The target is a DUF3892 domain-containing protein from Alkalibacterium: MLLYATKIKMYPGCTDSLRCQDIESICLEGSNNKTYHLRETVHALLKYNPKTVAVKNEEKFFLEAATSPTGNPYVRTENHSKKSDPLLSLPRL

The starting binder is a nanobody: QVQLVESGGGLVQPGGSLRLSCAASGFNFEENDMNWVRQPPGKGLEWVSAILPILGSSYYADSVEGRFTIIRDNDKKMVYLQMTSLKTEDTAVYYCARVQNPDDDGSSVSLGPEGQGTQVTVSS

Structure prediction before any mutation:
């Protein structure tokens, strides 16, 4: 089953951030529902279920589980090395 | 009115077991992720586990995976955390928590304790 990330929420004080590490929570949408999840939950989901969540835009970008240099779980798209991660272009809550 | 009431904490020796309970009311329990988070002494909140409403999938922090099990009972609106092989670093106040849905009123989506928590102390 494929889910789409459609909105992100940044940590307090990071509302204008351009870093995926500052994403606190993510809205995921399936065919009939939307649900809200912490970054840690989505990280764990992706660790066990790769290629099950994508960014919803003109092109499909799969999300992946990532770990910050200080060991904190977060999420990013598989194309995170480009100028801007597509995940960061989603509407912000 | 949302209420989350944690219980089942206590003092145990390393290697011991505890089962935490969380009674929930005042929100659509069946459609929310339910989480356990903990606050070790002098530290910030640390995510422990989540159980999703879709498919009933459960996920764990690396530090507790294989030792803790999260369980939900939608009929009773209860969440449990079965803890085994407890370590001194598991000492914390444990909270159950939900991620608020902002679509109804535009509120921020955030993790935050809403109950008083239950103390778990793992000590010789």
């Amino acid at each position: 089953m494929l889910l789409y990330a459609t909105k992100i929420k940044m940590y307090p004080g990071c509302t204008d951030s351009l870093r995926c590490q500052d994403i606190e929570s993510i809205c995921l949408e399936g065919s009939n529902n939307k649900t809200y999840h912490l970054r840690e939950t989505v990280h764990a989901l992706l660790k066990y279920n790769p290629k099950t969540v994508a960014v919803k835009n003109e092109e499909k970008f799969f999300l992946e589980a990532a770990t910050s240099p200080t060991g904190n779980p977060y999420v990013r798209t598989e194309n995170h090395s480009k100028k801007s991660d597509p995940l960061l272009s989603l509407p912000r809550l | 009115q949302v209420q989350l009431v944690e219980s089942g904490g206590g003092l145990v020796q390393p290697g011991g077991s505890l089962r935490l309970s969380c009674a929930a009311s005042g929100f659509n329990f069946e459609e929310n992720d339910m989480n356990w988070v903990r606050q070790p002494p002098g530290k910030g909140l640390e995510w422990v586990s989540a159980i999703l409403p879709i498919l009933g999938s459960s996920y764990y922090a690396d530090s507790v995976e294989g030792r803790f099990t999260i369980i939900r009972d939608n009929d009773k609106k209860m969440v449990y955390l079965q803890m085994t092989s407890l370590k001194t670093e598991d000492t914390a106040v444990y909270y159950c928590a939900r991620v608020q849905n902002p679509d109804d009123d535009g509120s921020s989506v955030s993790l935050g304790p809403e109950g008083q928590g239950t103390q778990v102390t793992v000590s010789s």

The site on the target combines a helical face (Glu40, Thr41, Ala44, Leu45, Lys47, Tyr48) with strand residues (Lys9, Glu24, Ser25, Lys34 to Leu38) and loop residues (Asn33, Asn49, Leu93). Numbering runs sequentially along each chain, with no antibody scheme. Every structure here is computed, and every outcome is a prediction from a modelled interface, not a measurement. Each step is compared with the working design, the best variant so far.

## Step 1: Position 59

The binder's Tyr59 lies against the target's Ala44, Leu45 and Tyr48. What does glutamate in place of Tyr59 do?

Prediction: A large predicted loss. The model finds no reliable pose, probably because a charge suits this nonpolar patch poorly.

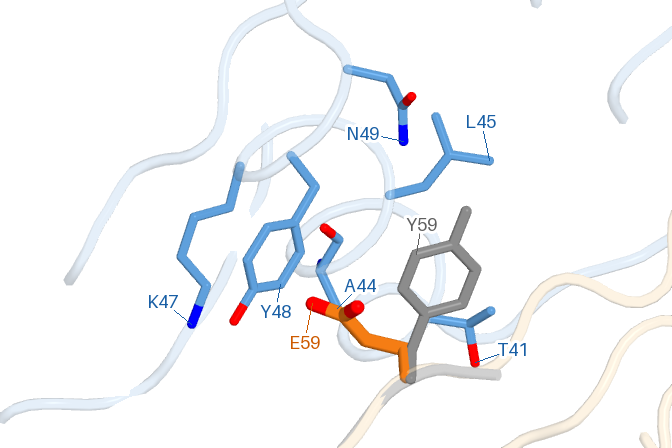
Glutamate (orange) in place of Tyr59 (gray), overlaid on the earlier pose, with target Ala44, Leu45 and Tyr48 (blue). Each close-up shows one of several predicted models, with close polar atoms joined by dashes; only those that persist from model to model count as bonds in the text.

## Step 2: Position 103

Asp103 forms salt bridges with target Lys7 and Lys34 and hydrogen-bonds to Tyr36. How does tryptophan in place of Asp103 fare?

Prediction: It is less likely to bind, by the model. Its placement is uncertain, but tryptophan cannot form salt bridges, a plausible cause.

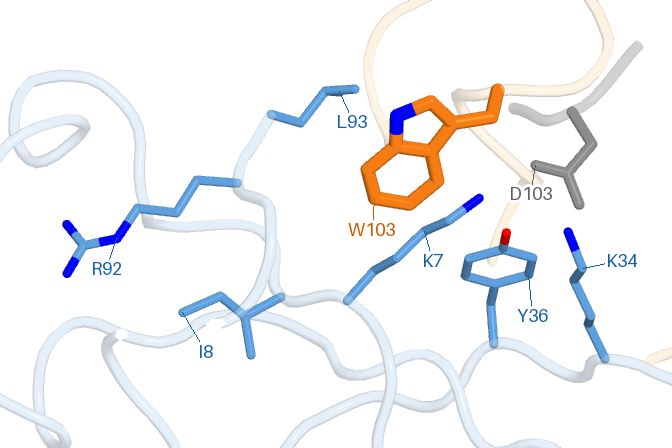
Tryptophan in place of Asp103, with target Lys7, Lys34 and Tyr36.

## Step 3: Positions 33 and 99

The binder's Asp33 hydrogen-bonds to target His37, while Val99 touches target Tyr36 and Leu38. What about tyrosine in place of Asp33 with threonine in place of Val99?

Prediction: The predicted loss is large. No dependable complex emerges, and neither swap can be blamed alone.

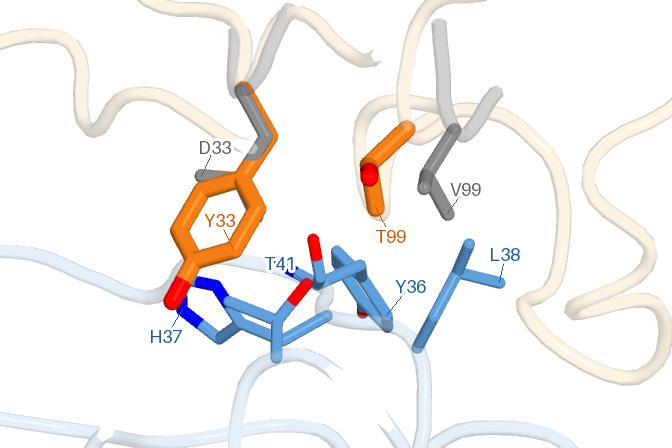
Tyrosine and threonine in place of Asp33 and Val99, overlaid on the earlier pose, with target Tyr36, His37 and Leu38.

## Step 4: Position 102

Pro102 rests on target Tyr36 and Leu93. What follows from leucine in place of Pro102?

Prediction: A predicted loss, with the pose unresolved. Proline's rigidity may help shape this binder loop.

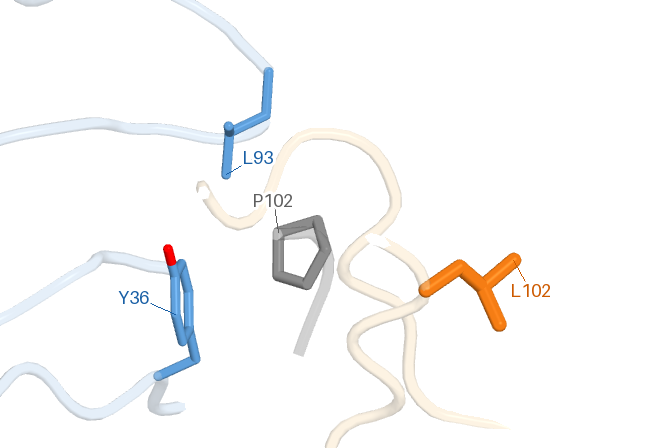
Leucine in place of Pro102, overlaid on the earlier pose, with target Tyr36 and Leu93.

## Step 5: Position 50

Ala50 meets Thr41 on the target helix. Does glycine in place of Ala50 matter?

Prediction: By the model, binding becomes less likely. The geometry is uncertain, though removing the methyl group may leave a gap.

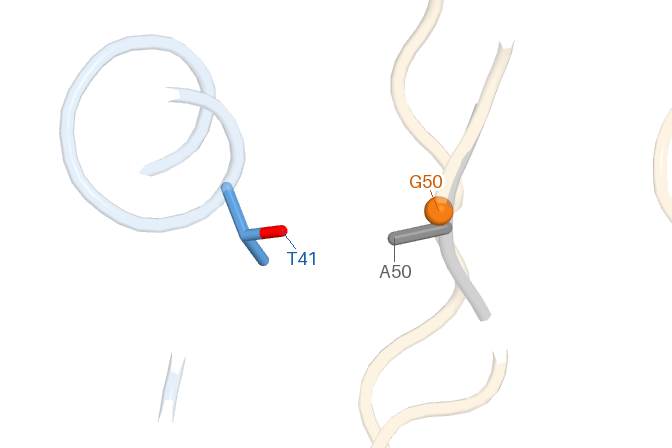
Glycine in place of Ala50, with target Thr41.

## Step 6: Position 59

Tyr59 still covers target Ala44, Leu45 and Tyr48. How does valine in place of Tyr59 compare?

Prediction: Essentially unchanged, so tyrosine stays. Valine touches target Thr41, Ala44 and Leu45, while Pro102 loses target Leu93. A smaller nonpolar group apparently suffices.

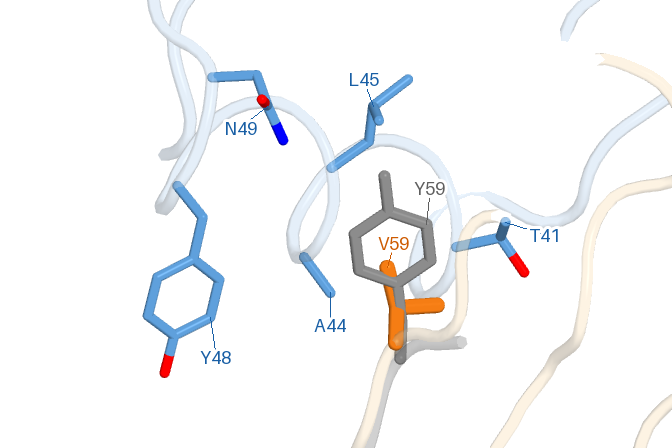
Valine in place of Tyr59, with target Thr41, Ala44 and Leu45.

## Step 7: Position 59

And serine in place of Tyr59, against that same helical patch?

Prediction: This brings a predicted loss and no trustworthy pose. Serine probably lacks the nonpolar surface that tyrosine and valine share.

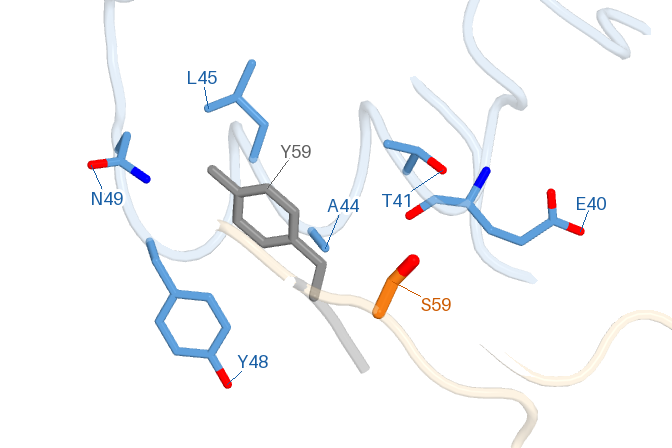
Serine in place of Tyr59, with target Ala44, Leu45 and Tyr48.

## Step 8: Positions 35 and 108

The binder's Asn35 grazes target Leu38 and Thr41, and Ser108 touches target Lys9. What comes of methionine in place of Asn35 with tyrosine in place of Ser108?

Prediction: The variant is less likely to bind, by the model. Its pose is unsettled, and either larger side chain could be responsible.

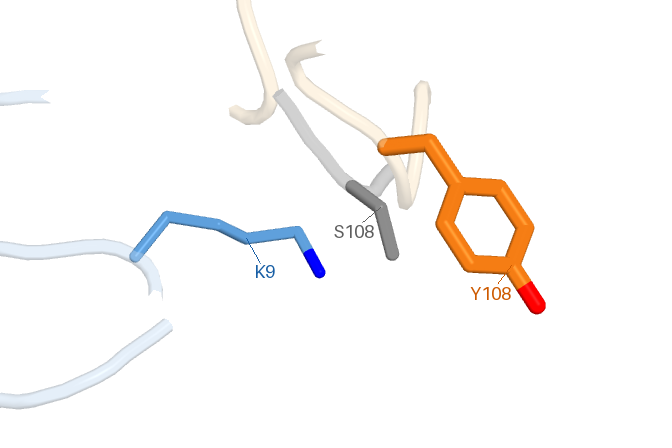
Tyrosine in place of Ser108, with target Lys9.

## Step 9: Position 108

What happens with just arginine in place of Ser108, the neighbour of target Lys9?

Prediction: About level, and serine stays. Arginine makes no lasting target contact, suggesting that this touch on Lys9 matters little.

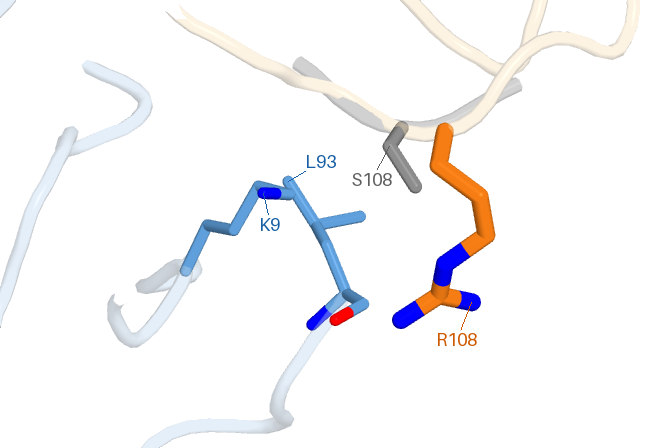
Arginine in place of Ser108, with target Lys9 and Leu93.

## Step 10: Position 50

Ala50 sets a methyl group against target Thr41. What does leucine in place of Ala50 bring?

Prediction: A large predicted loss, without a convincing complex. Leucine may crowd the helix; since glycine also loses, the space seems to be alanine-sized.

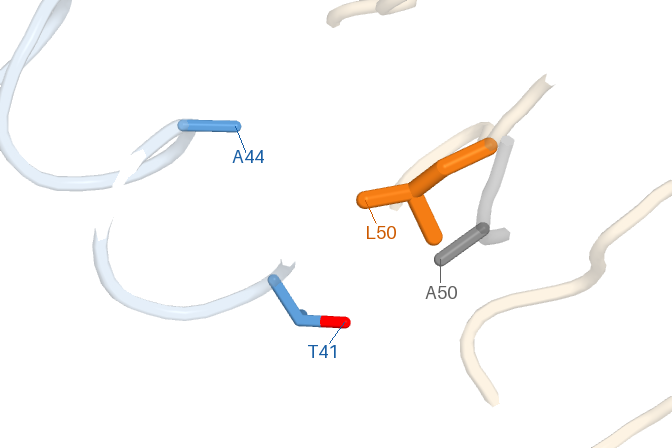
Leucine in place of Ala50, with target Thr41 and Ala44.

## Step 11: Position 111

Leu111 leans on target Leu38. How does glycine in place of Leu111 fare?

Prediction: A predicted gain, and this becomes the working design. Glycine only brushes Leu38, and the binder's Leu52 loses target Thr41. These contacts do not explain the gain, though leucine may fit awkwardly here.

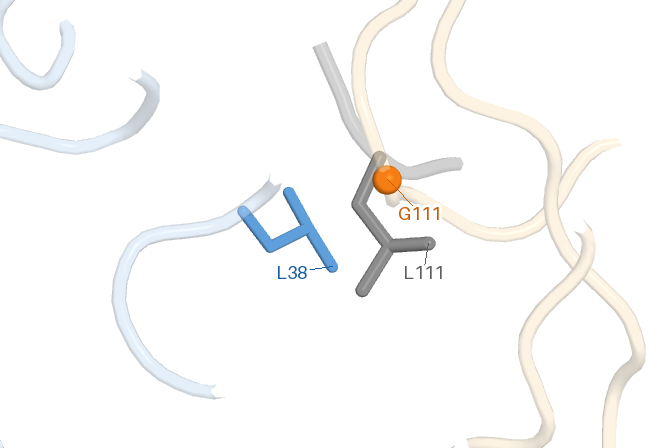
Glycine in place of Leu111, with target Leu38.

## Step 12: Positions 110 and 111

Ser110 skims target Lys9, Glu24 and Leu38, and Gly111 hardly reaches Leu38. What about aspartate in place of Ser110 with asparagine in place of Gly111?

Prediction: By the model, this variant is more likely to bind, and both swaps carry forward. Asp110 touches target Pro12, while Asn111 hydrogen-bonds to target Glu24 and sits against Leu38. Tyr59 also picks up contact with target Tyr48. This step alone cannot divide the credit.

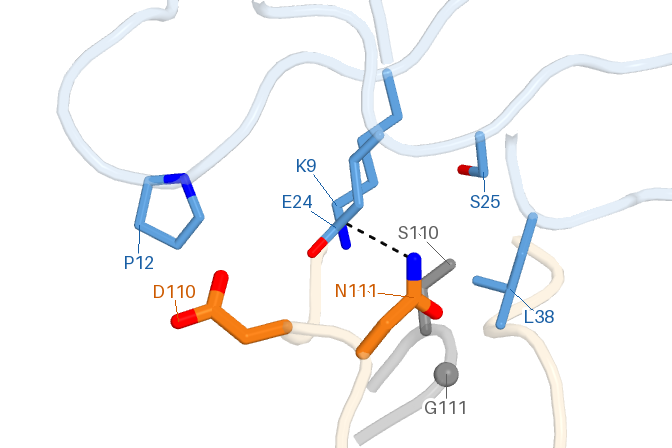
Aspartate and asparagine in place of Ser110 and Gly111, the old binder overlaid on the new pose, with target Pro12, Glu24 and Leu38.

## Step 13: Position 111

Asn111 now engages target Glu24 and Leu38. With Asp110 retained, what does glycine in place of Asn111 do?

Prediction: It gives a predicted loss, so asparagine stays. Glycine scarcely meets Leu38 and lacks the Glu24 hydrogen bond, suggesting that asparagine's contacts help in their own right.

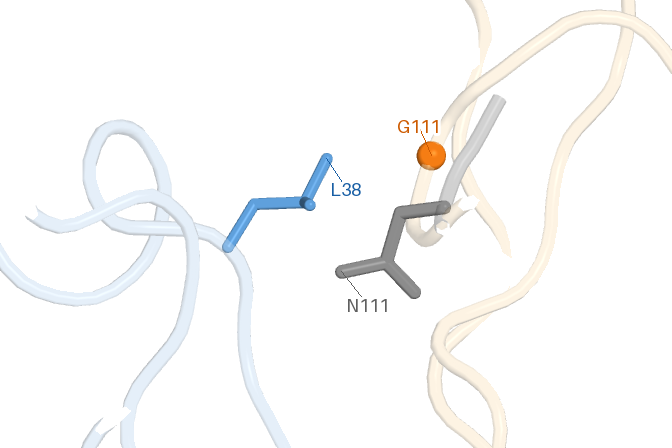
Glycine in place of Asn111, the old binder overlaid on the new pose, with target Leu38.

## Step 14: Position 101

Asn101 lies against target Tyr36. Does glutamine in place of Asn101, one carbon longer, change anything?

Prediction: Binding is less likely, by the model. Glutamine still touches Tyr36, but Asp103 loses its salt bridge to target Lys34 and Asn111 loses target Leu38. The extra length may shift the loop.

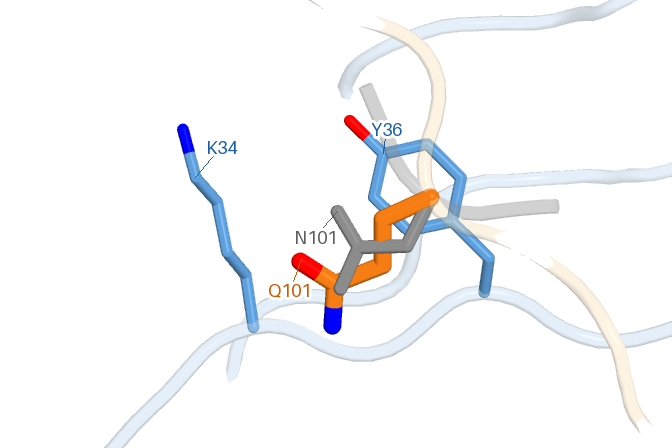
Glutamine in place of Asn101, with target Lys34 and Tyr36.

## Step 15: Position 110

Asp110 touches target Pro12. With Asn111 retained, how does serine in place of Asp110 compare?

Prediction: The swap is a predicted gain and joins the working design. Serine holds no consistent target contact, so its contacts offer no explanation. The earlier pair's benefit apparently comes from Asn111.

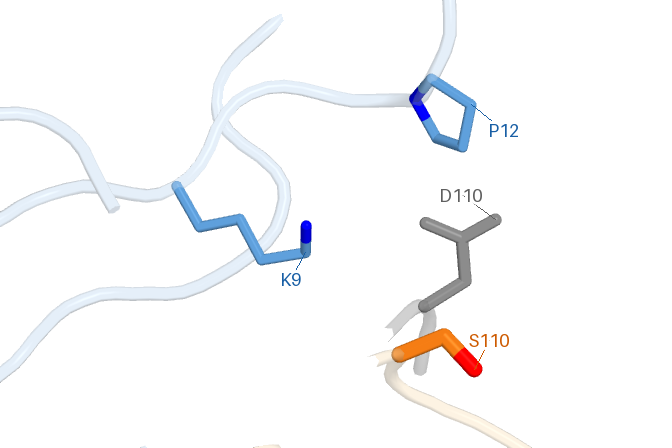
Serine in place of Asp110, with target Lys9 and Pro12.

## Step 16: Position 101

Asn101 still rests on target Tyr36. What follows from valine in place of Asn101?

Prediction: A predicted loss. Valine keeps that contact, but Asp103 loses both its salt bridge to target Lys34 and its hydrogen bond to Tyr36. Together with the glutamine result, this suggests that asparagine helps position Asp103.

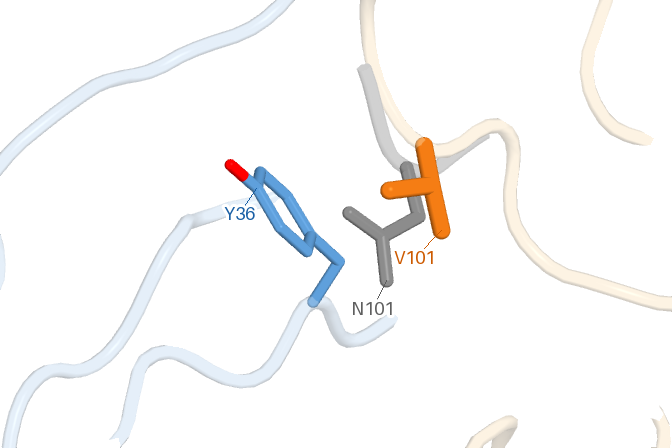
Valine in place of Asn101, with target Tyr36.

## Step 17: Positions 33 and 111

Asp33 hydrogen-bonds to target His37; Asn111 now hydrogen-bonds to target Glu24 and Ser25 and touches Leu38. What about lysine in place of Asp33 with glutamine in place of Asn111?

Prediction: The variant is far less likely to bind, by the model, and has no reliable pose. The charge reversal, the longer amide or both could be disrupting those bonds.

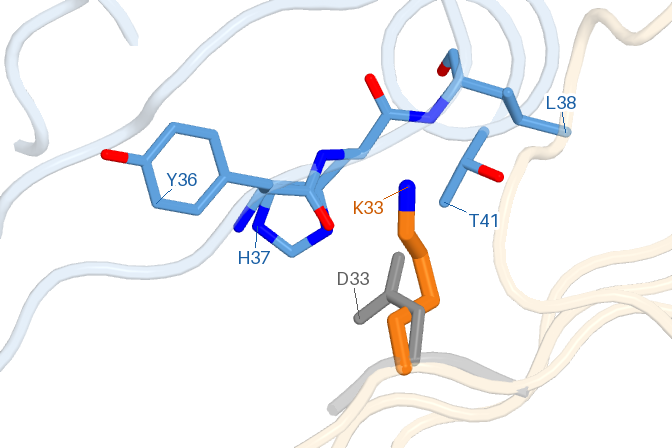
Lysine in place of Asp33, overlaid on the earlier pose, with target His37.

## What this target wants

The best design overall comes from step 15: QVQLVESGGGLVQPGGSLRLSCAASGFNFEENDMNWVRQPPGKGLEWVSAILPILGSSYYADSVEGRFTIIRDNDKKMVYLQMTSLKTEDTAVYYCARVQNPDDDGSSVSNGPEGQGTQVTVSS

It differs from the start only by asparagine in place of Leu111, yet the predicted gain is large and the modelled interface is confident.

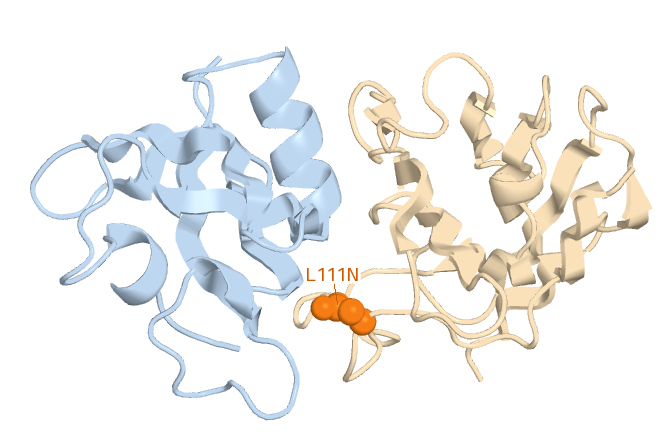
The final complex, target pale blue and binder pale orange, with asparagine in place of Leu111 as orange spheres.

Along the target's strands, the predictions favor a short amide at binder position 111, hydrogen-bonding to Glu24 and Ser25 while touching Leu38. They also favor keeping the binder's Asn101, Pro102 and Asp103 around target Tyr36, with the aspartate's charge paired to Lys34. Asp33 and Val99, both against target His37, seem worth keeping, though neither is tested alone.

Against the helix, the predictions favor alanine at binder position 50 and nonpolar surface, from tyrosine or valine, at 59. Position 108 tolerates arginine, and 110 does better with serine than aspartate. They disfavor glutamate or serine at 59, glycine or leucine at 50, leucine at 111, and swaps at 101 that keep a local contact while costing Asp103 its bonds.